Variants of a minibinder against a Sphingobacterium monooxygenase

The target is antibiotic biosynthesis monooxygenase from Sphingobacterium.

Target sequence: MKIITRIWHGITKKEDADAYLNYLFDTGIKDYRSIKGNLSTKVLRRIDHDICHFMAITEWDSVNSIQEFAGETFEKARYYKEDKKYLLEFEEYVTHFETYVID

Starting binder: NEEKERRYREFEVEVRDEDGEVLMAIFFRIPSAEVRRNPDLVREMALRDVVDLGIELVAGLERITLEIEDVETGEVRELEVLVEALKEAKRRRR

Folding the sequences together gives this model.
Amino acid sequence: MKIITRIWHGITKKEDADAYLNYLFDTGIKDYRSIKGNLSTKVLRRIDHDICHFMAITEWDSVNSIQEFAGETFEKARYYKEDKKYLLEFEEYVTHFETYVID
Amino acid sequence: NEEKERRYREFEVEVRDEDGEVLMAIFFRIPSAEVRRNPDLVREMALRDVVDLGIELVAGLERITLEIEDVETGEVRELEVLVEALKEAKRRRR
């Protein structure tokens, strides 16, 4: 099975870290999970001085499944209405990788 | 067969520091047969993710908590893990 990894990164102010994590759960993570082809979703958080880094690492069974989430131009990042309330920058593209499991 | 629609099991994992703050949140969709074959699979996958992806997030802590929820049943299990054990596991993998 060809597994595709999609990686998104964002940053917020440190004081917005909890509110934005909850917002991610209600928006992007909820939408990832609604698609059966999403095999895993990992959200990582690291506070660095006055900012918080977020990383969403998702695994998918096909490009088709990613397109159910992100639309036909799936390489572009998908943003939600209130992301601009929290995010300090907006990456235009997200990265995609062929995934190889090494035991 | 009616069980065809439940060919996957779904799990939520939260990795928390000693103050209860979430450092990592993980969702897995795993073939049901694999979960049956290894009842510890989700715990092993989550710990591997912490070691491989999150070790620097936890490196300054003494211990972390993994909260694992089976989404379908609502059953929640908690696992307390010493960070030194995770560091040792990473060293053994070279």

All structures and outcomes here are computed predictions, plausible but untested by experiment.

1. The starting binder is our first baseline. On its second strand, M24 rests against target L44 and I26 against target K42. With M24→Y and I26→Q, would it hold the target more firmly? Result: No, far less firmly, by prediction. No reliable bound arrangement emerges. These sites may prefer flexible nonpolar side chains, though either mutation could be responsible.

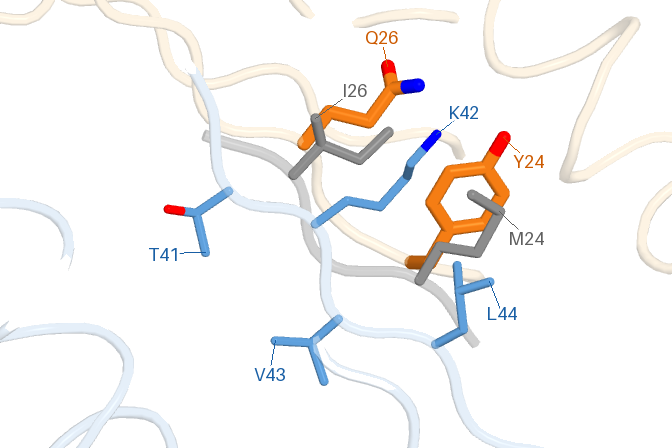
M24→Y and I26→Q near target T41, K42, V43 and L44, with old side chains gray, new ones orange and target residues blue. The close-ups each come from a single predicted structure, whose polar contacts are dashed; the discussion ignores those that don't recur across predictions.

2. Binder loop residue E21 forms a salt bridge with target R45 near the like-charged D18, while L53, on the binder's third helix, touches target K42. Could E21→D with L53→V boost affinity? Result: No, predicted binding stays level, and the baseline stands. D21 only grazes R45, while V53 meets target K42, L44 and I57, so losses and gains may cancel.

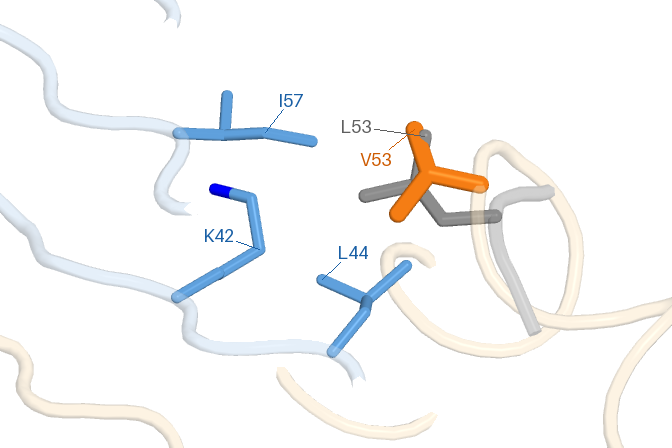
L53→V beside target K42, L44 and I57.

3. Binder strand residue F28 skims target L39, S40 and K42, and binder L53 leans on K42. What do F28→L and L53→F do to recognition? Result: Predicted recognition suffers badly. The binder finds no convincing placement, and the old contacts do not reveal which mutation is at fault.

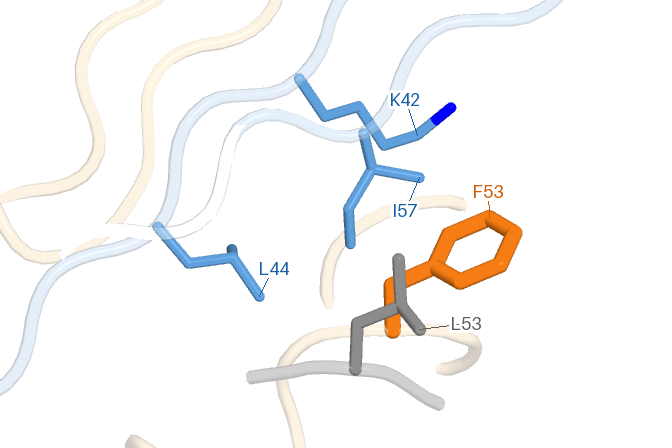
L53→F beside target K42, L44 and I57.

4. D49, on the binder's third helix, lies against target K42 in a salt bridge. True or false: D49→W changes binding very little? Result: False; modelled binding deteriorates sharply. No dependable complex forms, plausibly because a bulky, neutral ring replaces the lysine's charge partner.

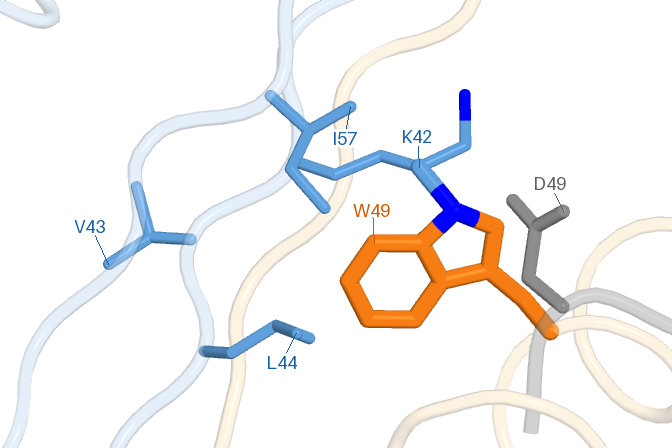
D49→W near target K42, V43, L44 and I57.

5. Binder L23 shares a backbone hydrogen bond with target R45, and binder L53 contacts target K42. Would L23→M with L53→Q tighten the hold? Result: No, the expected hold is far weaker, and the binder's position becomes uncertain. Glutamine may be too polar for its site, but the two effects cannot be separated.

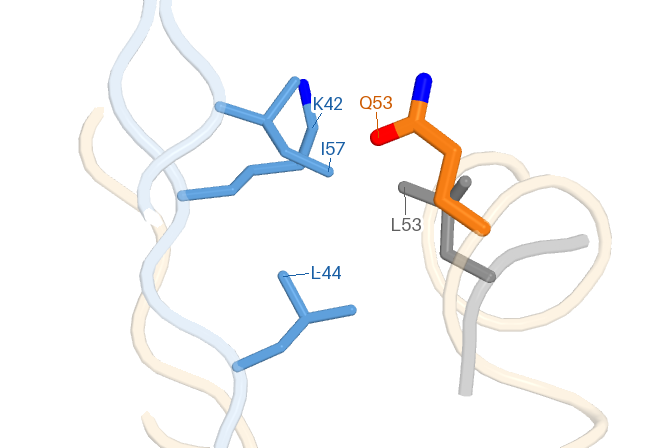
L53→Q beside target K42, L44 and I57.

6. Binder F27 lies against target R33 and T41, pairing backbones with T41, while binder L53 touches target K42. Could F27→M with L53→Y raise affinity? Result: No, predicted binding falls steeply, with no clear docking arrangement. Losing the flat ring at position 27 is a possible cause, though this pair cannot establish it.

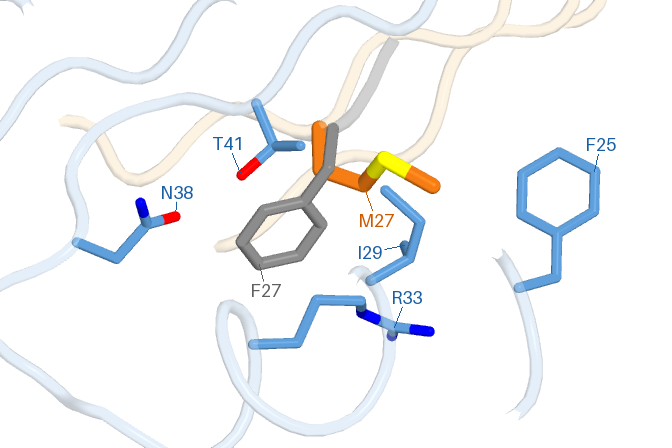
F27→M among target F25, I29, R33, N38 and T41.

7. Binder loop residue V22 touches target L21 and makes a backbone hydrogen bond to target R45. How does V22→L affect recognition? Result: Predicted recognition improves, and this variant becomes the baseline. L22 now settles against target F25, suggesting that leucine's extra length brings the aromatic ring within reach.

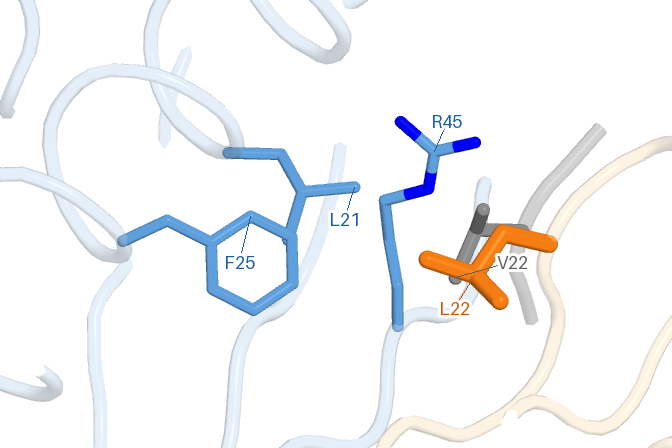
V22→L near target L21, F25 and R45.

8. Binder L23 now just brushes target V43, L44 and R45. Binder R29 hydrogen-bonds to the backbone of target R33, I35, K36 and N38, rests on K36 and L39, and pairs backbones with L39. True or false: L23→D with R29→D makes little difference? Result: False; computed binding deteriorates greatly, leaving no trustworthy complex. Aspartate cannot donate arginine's hydrogen bonds, which probably matters, although L23→D may contribute.

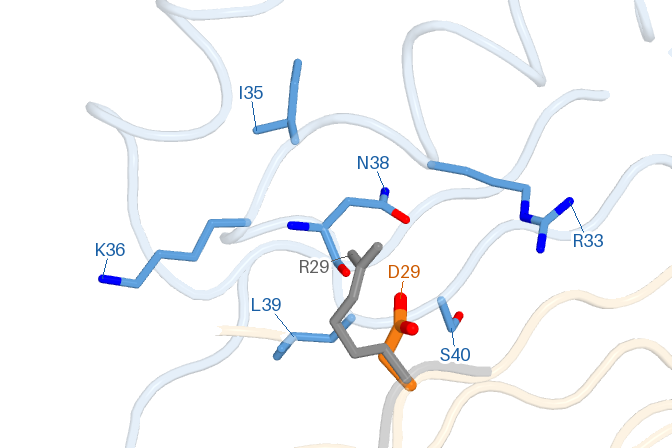
R29→D among target R33, I35, K36, N38, L39 and S40.

9. Binder strand residue A25 touches target F25 and pairs backbones with target V43. Would A25→V give a firmer grip? Result: No, the predicted grip is much weaker. No reliable placement remains, perhaps because valine branches right beside the backbone and fits awkwardly where the strands meet.

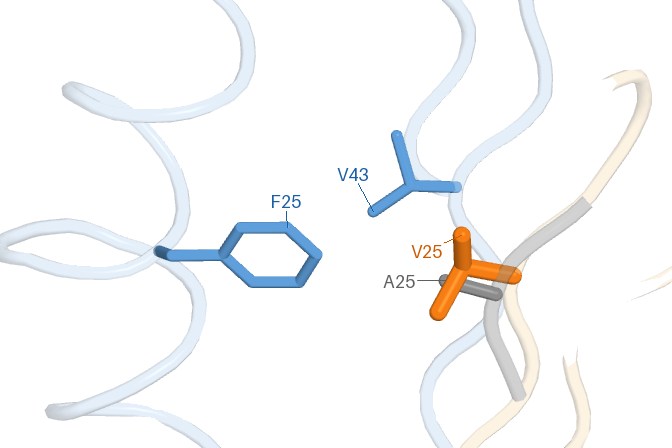
A25→V beside target F25 and V43.

10. Binder R29 reaches the backbone of target R33, I35, K36 and N38. Could R29→Q boost binding? Result: No, a large reduction is predicted. Glutamine keeps the bonds to R33 and N38 and the pairing with target L39, but loses I35 and K36. Binder E10 gains a salt bridge to R33, and binder F27 meets target F25 and I29, yet these apparently cannot replace arginine's wider network.

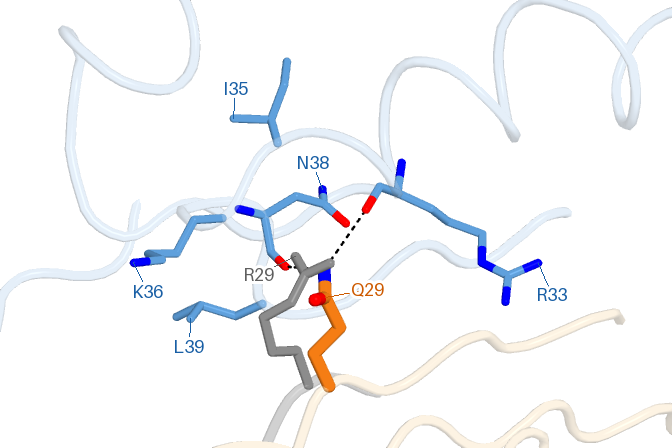
R29→Q among target R33, I35, K36, N38 and L39.

11. The ring of binder F27 sits against target R33 and T41. What does F27→Q mean for recognition? Result: Modelled recognition suffers severely. The binder has no settled position, suggesting that a polar amide cannot stand in for this broad nonpolar face.

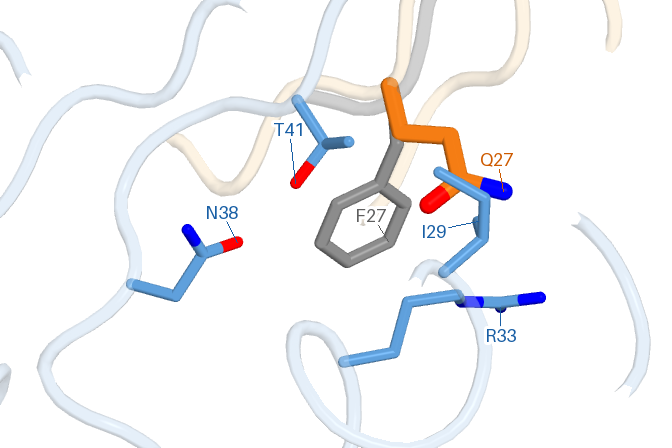
F27→Q near target I29, R33, N38 and T41.

12. Binder F27 contacts target R33 and T41, while binder R29 bonds to the target loop following R33. True or false: F27→Q with R29→Y leaves binding much as it is? Result: False; predicted binding deteriorates sharply, without a credible complex. F27→Q is already damaging alone, so we learn only that tyrosine does not rescue it.

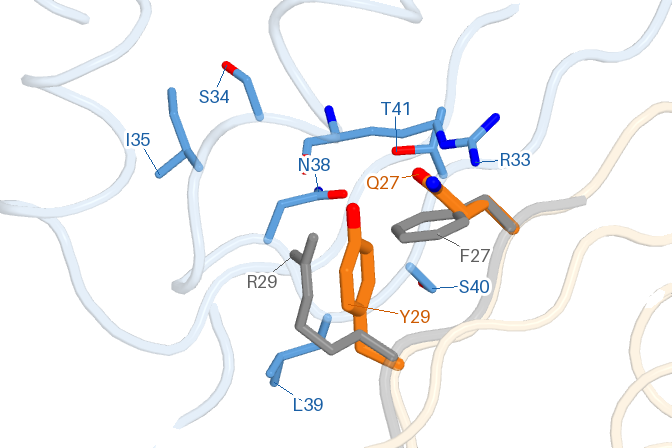
R29→Y and F27→Q, laid onto the earlier design's pose, with target R33, S34, I35, N38, L39, S40 and T41.

13. Binder L23 lightly touches target V43, L44 and R45, and binder D49 pairs with the charge of target K42. Would L23→D with D49→E hold the target more firmly? Result: No, the computed hold is far looser, with no well-defined docking. Aspartate may destabilise the strand, or the longer glutamate may misplace its charge.

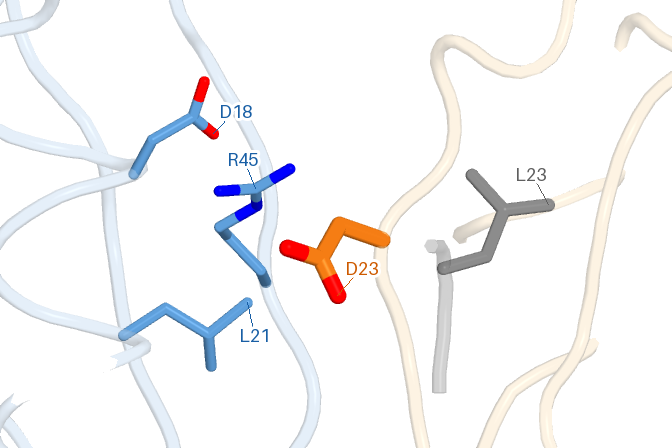
L23→D, laid onto the earlier design's pose, with target D18, L21 and R45.

14. Binder F27 presses against target R33 and T41. Could F27→L, which stays nonpolar, boost affinity? Result: No, expected binding drops greatly. No convincing complex appears, so hydrophobicity alone seems insufficient; the ring's size and flatness probably count.

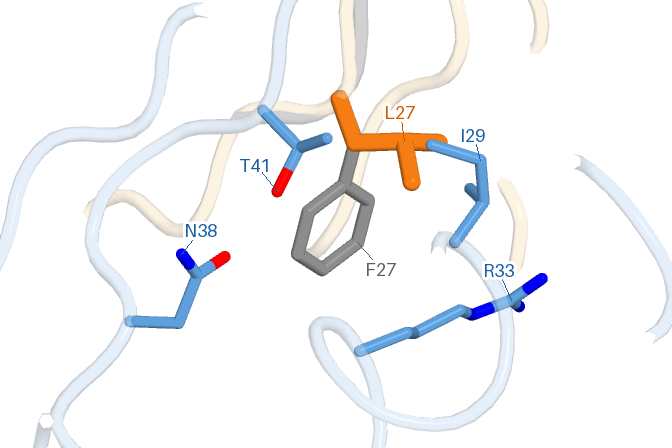
F27→L near target I29, R33, N38 and T41.

15. Binder R29 lies along target K36 and L39 while bonding to the nearby backbone. How does recognition respond to R29→W? Result: It is predicted to suffer heavily, and the placement becomes unreliable. Tryptophan's rigid ring system presumably cannot reproduce arginine's fan of hydrogen-bond donors.

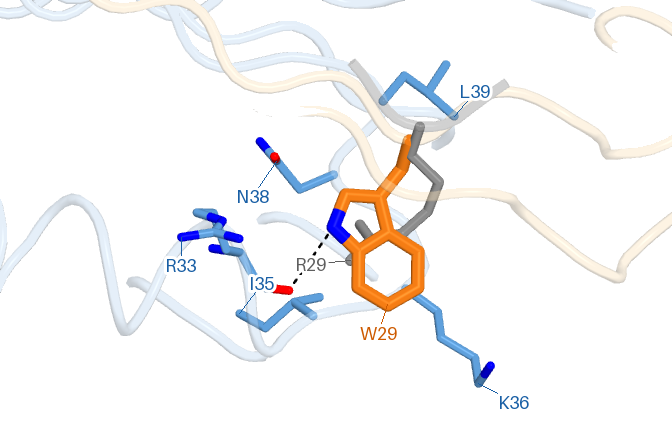
R29→W among target R33, I35, K36, N38 and L39.

16. Binder A25 touches target F25 and pairs with target V43, while binder L53 now contacts target K42 and I57. True or false: A25→F with L53→Y changes binding very little? Result: False; predicted binding improves greatly, and both mutations join the baseline. Binder F25 keeps the backbone bond and reaches target I29 as well as target F25, whereas Y53 retains leucine's partners. Fuller nonpolar packing at position 25 may explain the gain, but this pair alone cannot assign credit.

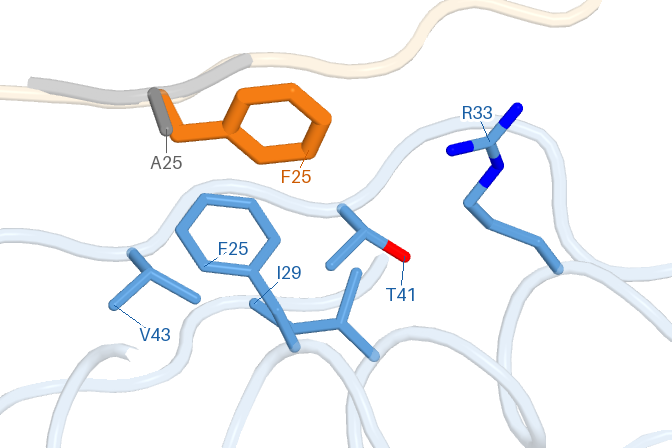
A25→F among target F25, I29, R33, T41 and V43.

17. Binder F25 nestles against target F25 and I29. Would F25→I strengthen the hold? Result: No, the modelled hold is much weaker. Isoleucine still pairs with target V43, but trades both packing partners for target L21. Binder E12 loses its packing and salt bridge with target R33, and binder L22 leaves target F25, although binder F27 gains target I29. As with valine, branching beside the backbone seems a poor fit.

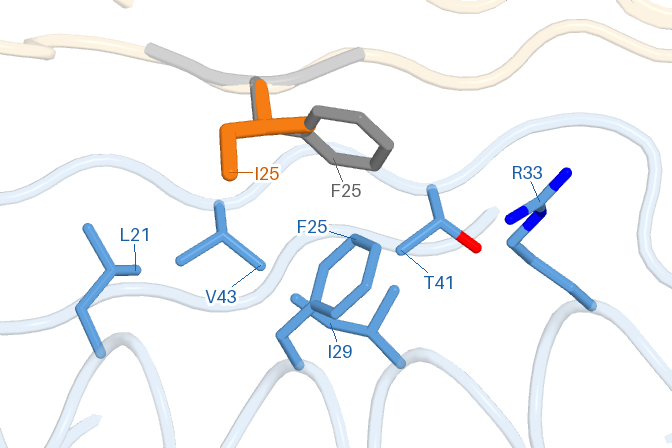
F25→I among target L21, F25, I29, R33, T41 and V43.

18. Binder Y53 rests on target K42 and I57. Could Y53→L boost affinity? Result: No, predicted binding stays about level, so the baseline keeps tyrosine. Leucine still contacts I57. Since undoing L53→Y changes so little, A25→F probably supplies most of the gain in variant 16.

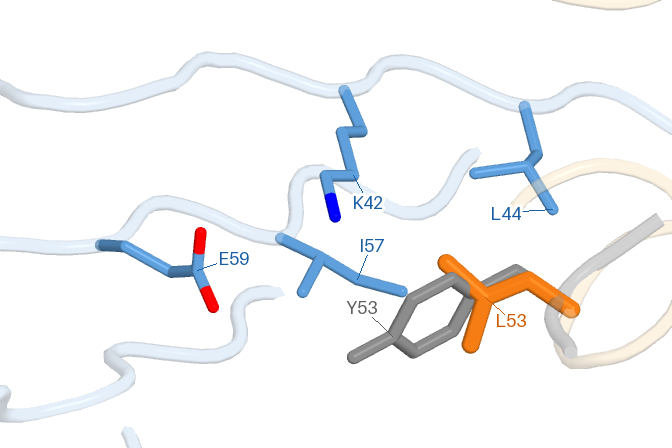
Y53→L near target K42, L44, I57 and E59.

The best design overall is variant 16, which carries V22→L, A25→F and L53→Y and is predicted to bind far better than the start.

Final binder: NEEKERRYREFEVEVRDEDGELLMFIFFRIPSAEVRRNPDLVREMALRDVVDYGIELVAGLERITLEIEDVETGEVRELEVLVEALKEAKRRRR

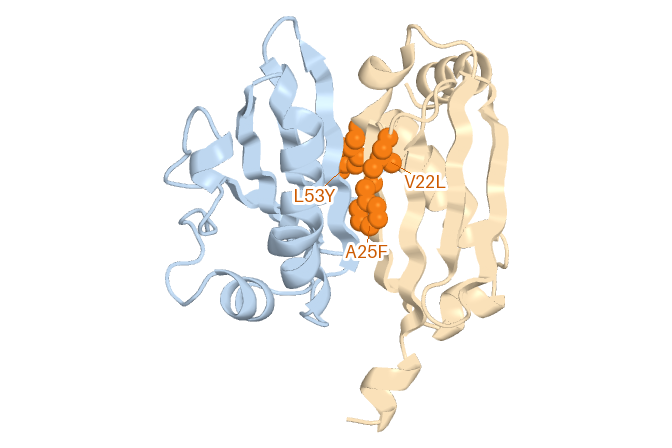
The whole final complex, target pale blue and binder pale orange, with side chains that differ from the start as orange spheres.

What, then, does this target want? The predictions favor a binder strand whose positions 23, 25, 27 and 29 pair with the backbone of target R45, V43, T41 and L39. They favor leucine at binder position 22 against target F25, phenylalanine at 25 against target F25 and I29, phenylalanine at 27 against target R33, and arginine at 29 bonding to the target's loop backbone.

Around that core, the best model keeps salt bridges from binder D49 to target K42 and from binder E12 to target R33, with nonpolar binder M24, I26 and L57 covering target K42, L44 and R46. Binder position 53 accepts leucine or tyrosine.

The predictions argue against valine or isoleucine at binder position 25, leucine or glutamine at 27, glutamine or tryptophan at 29, and tryptophan at 49. Mutations at 23, 24, 26 and 28 fare poorly too, but appear only in pairs, so their individual costs remain uncertain.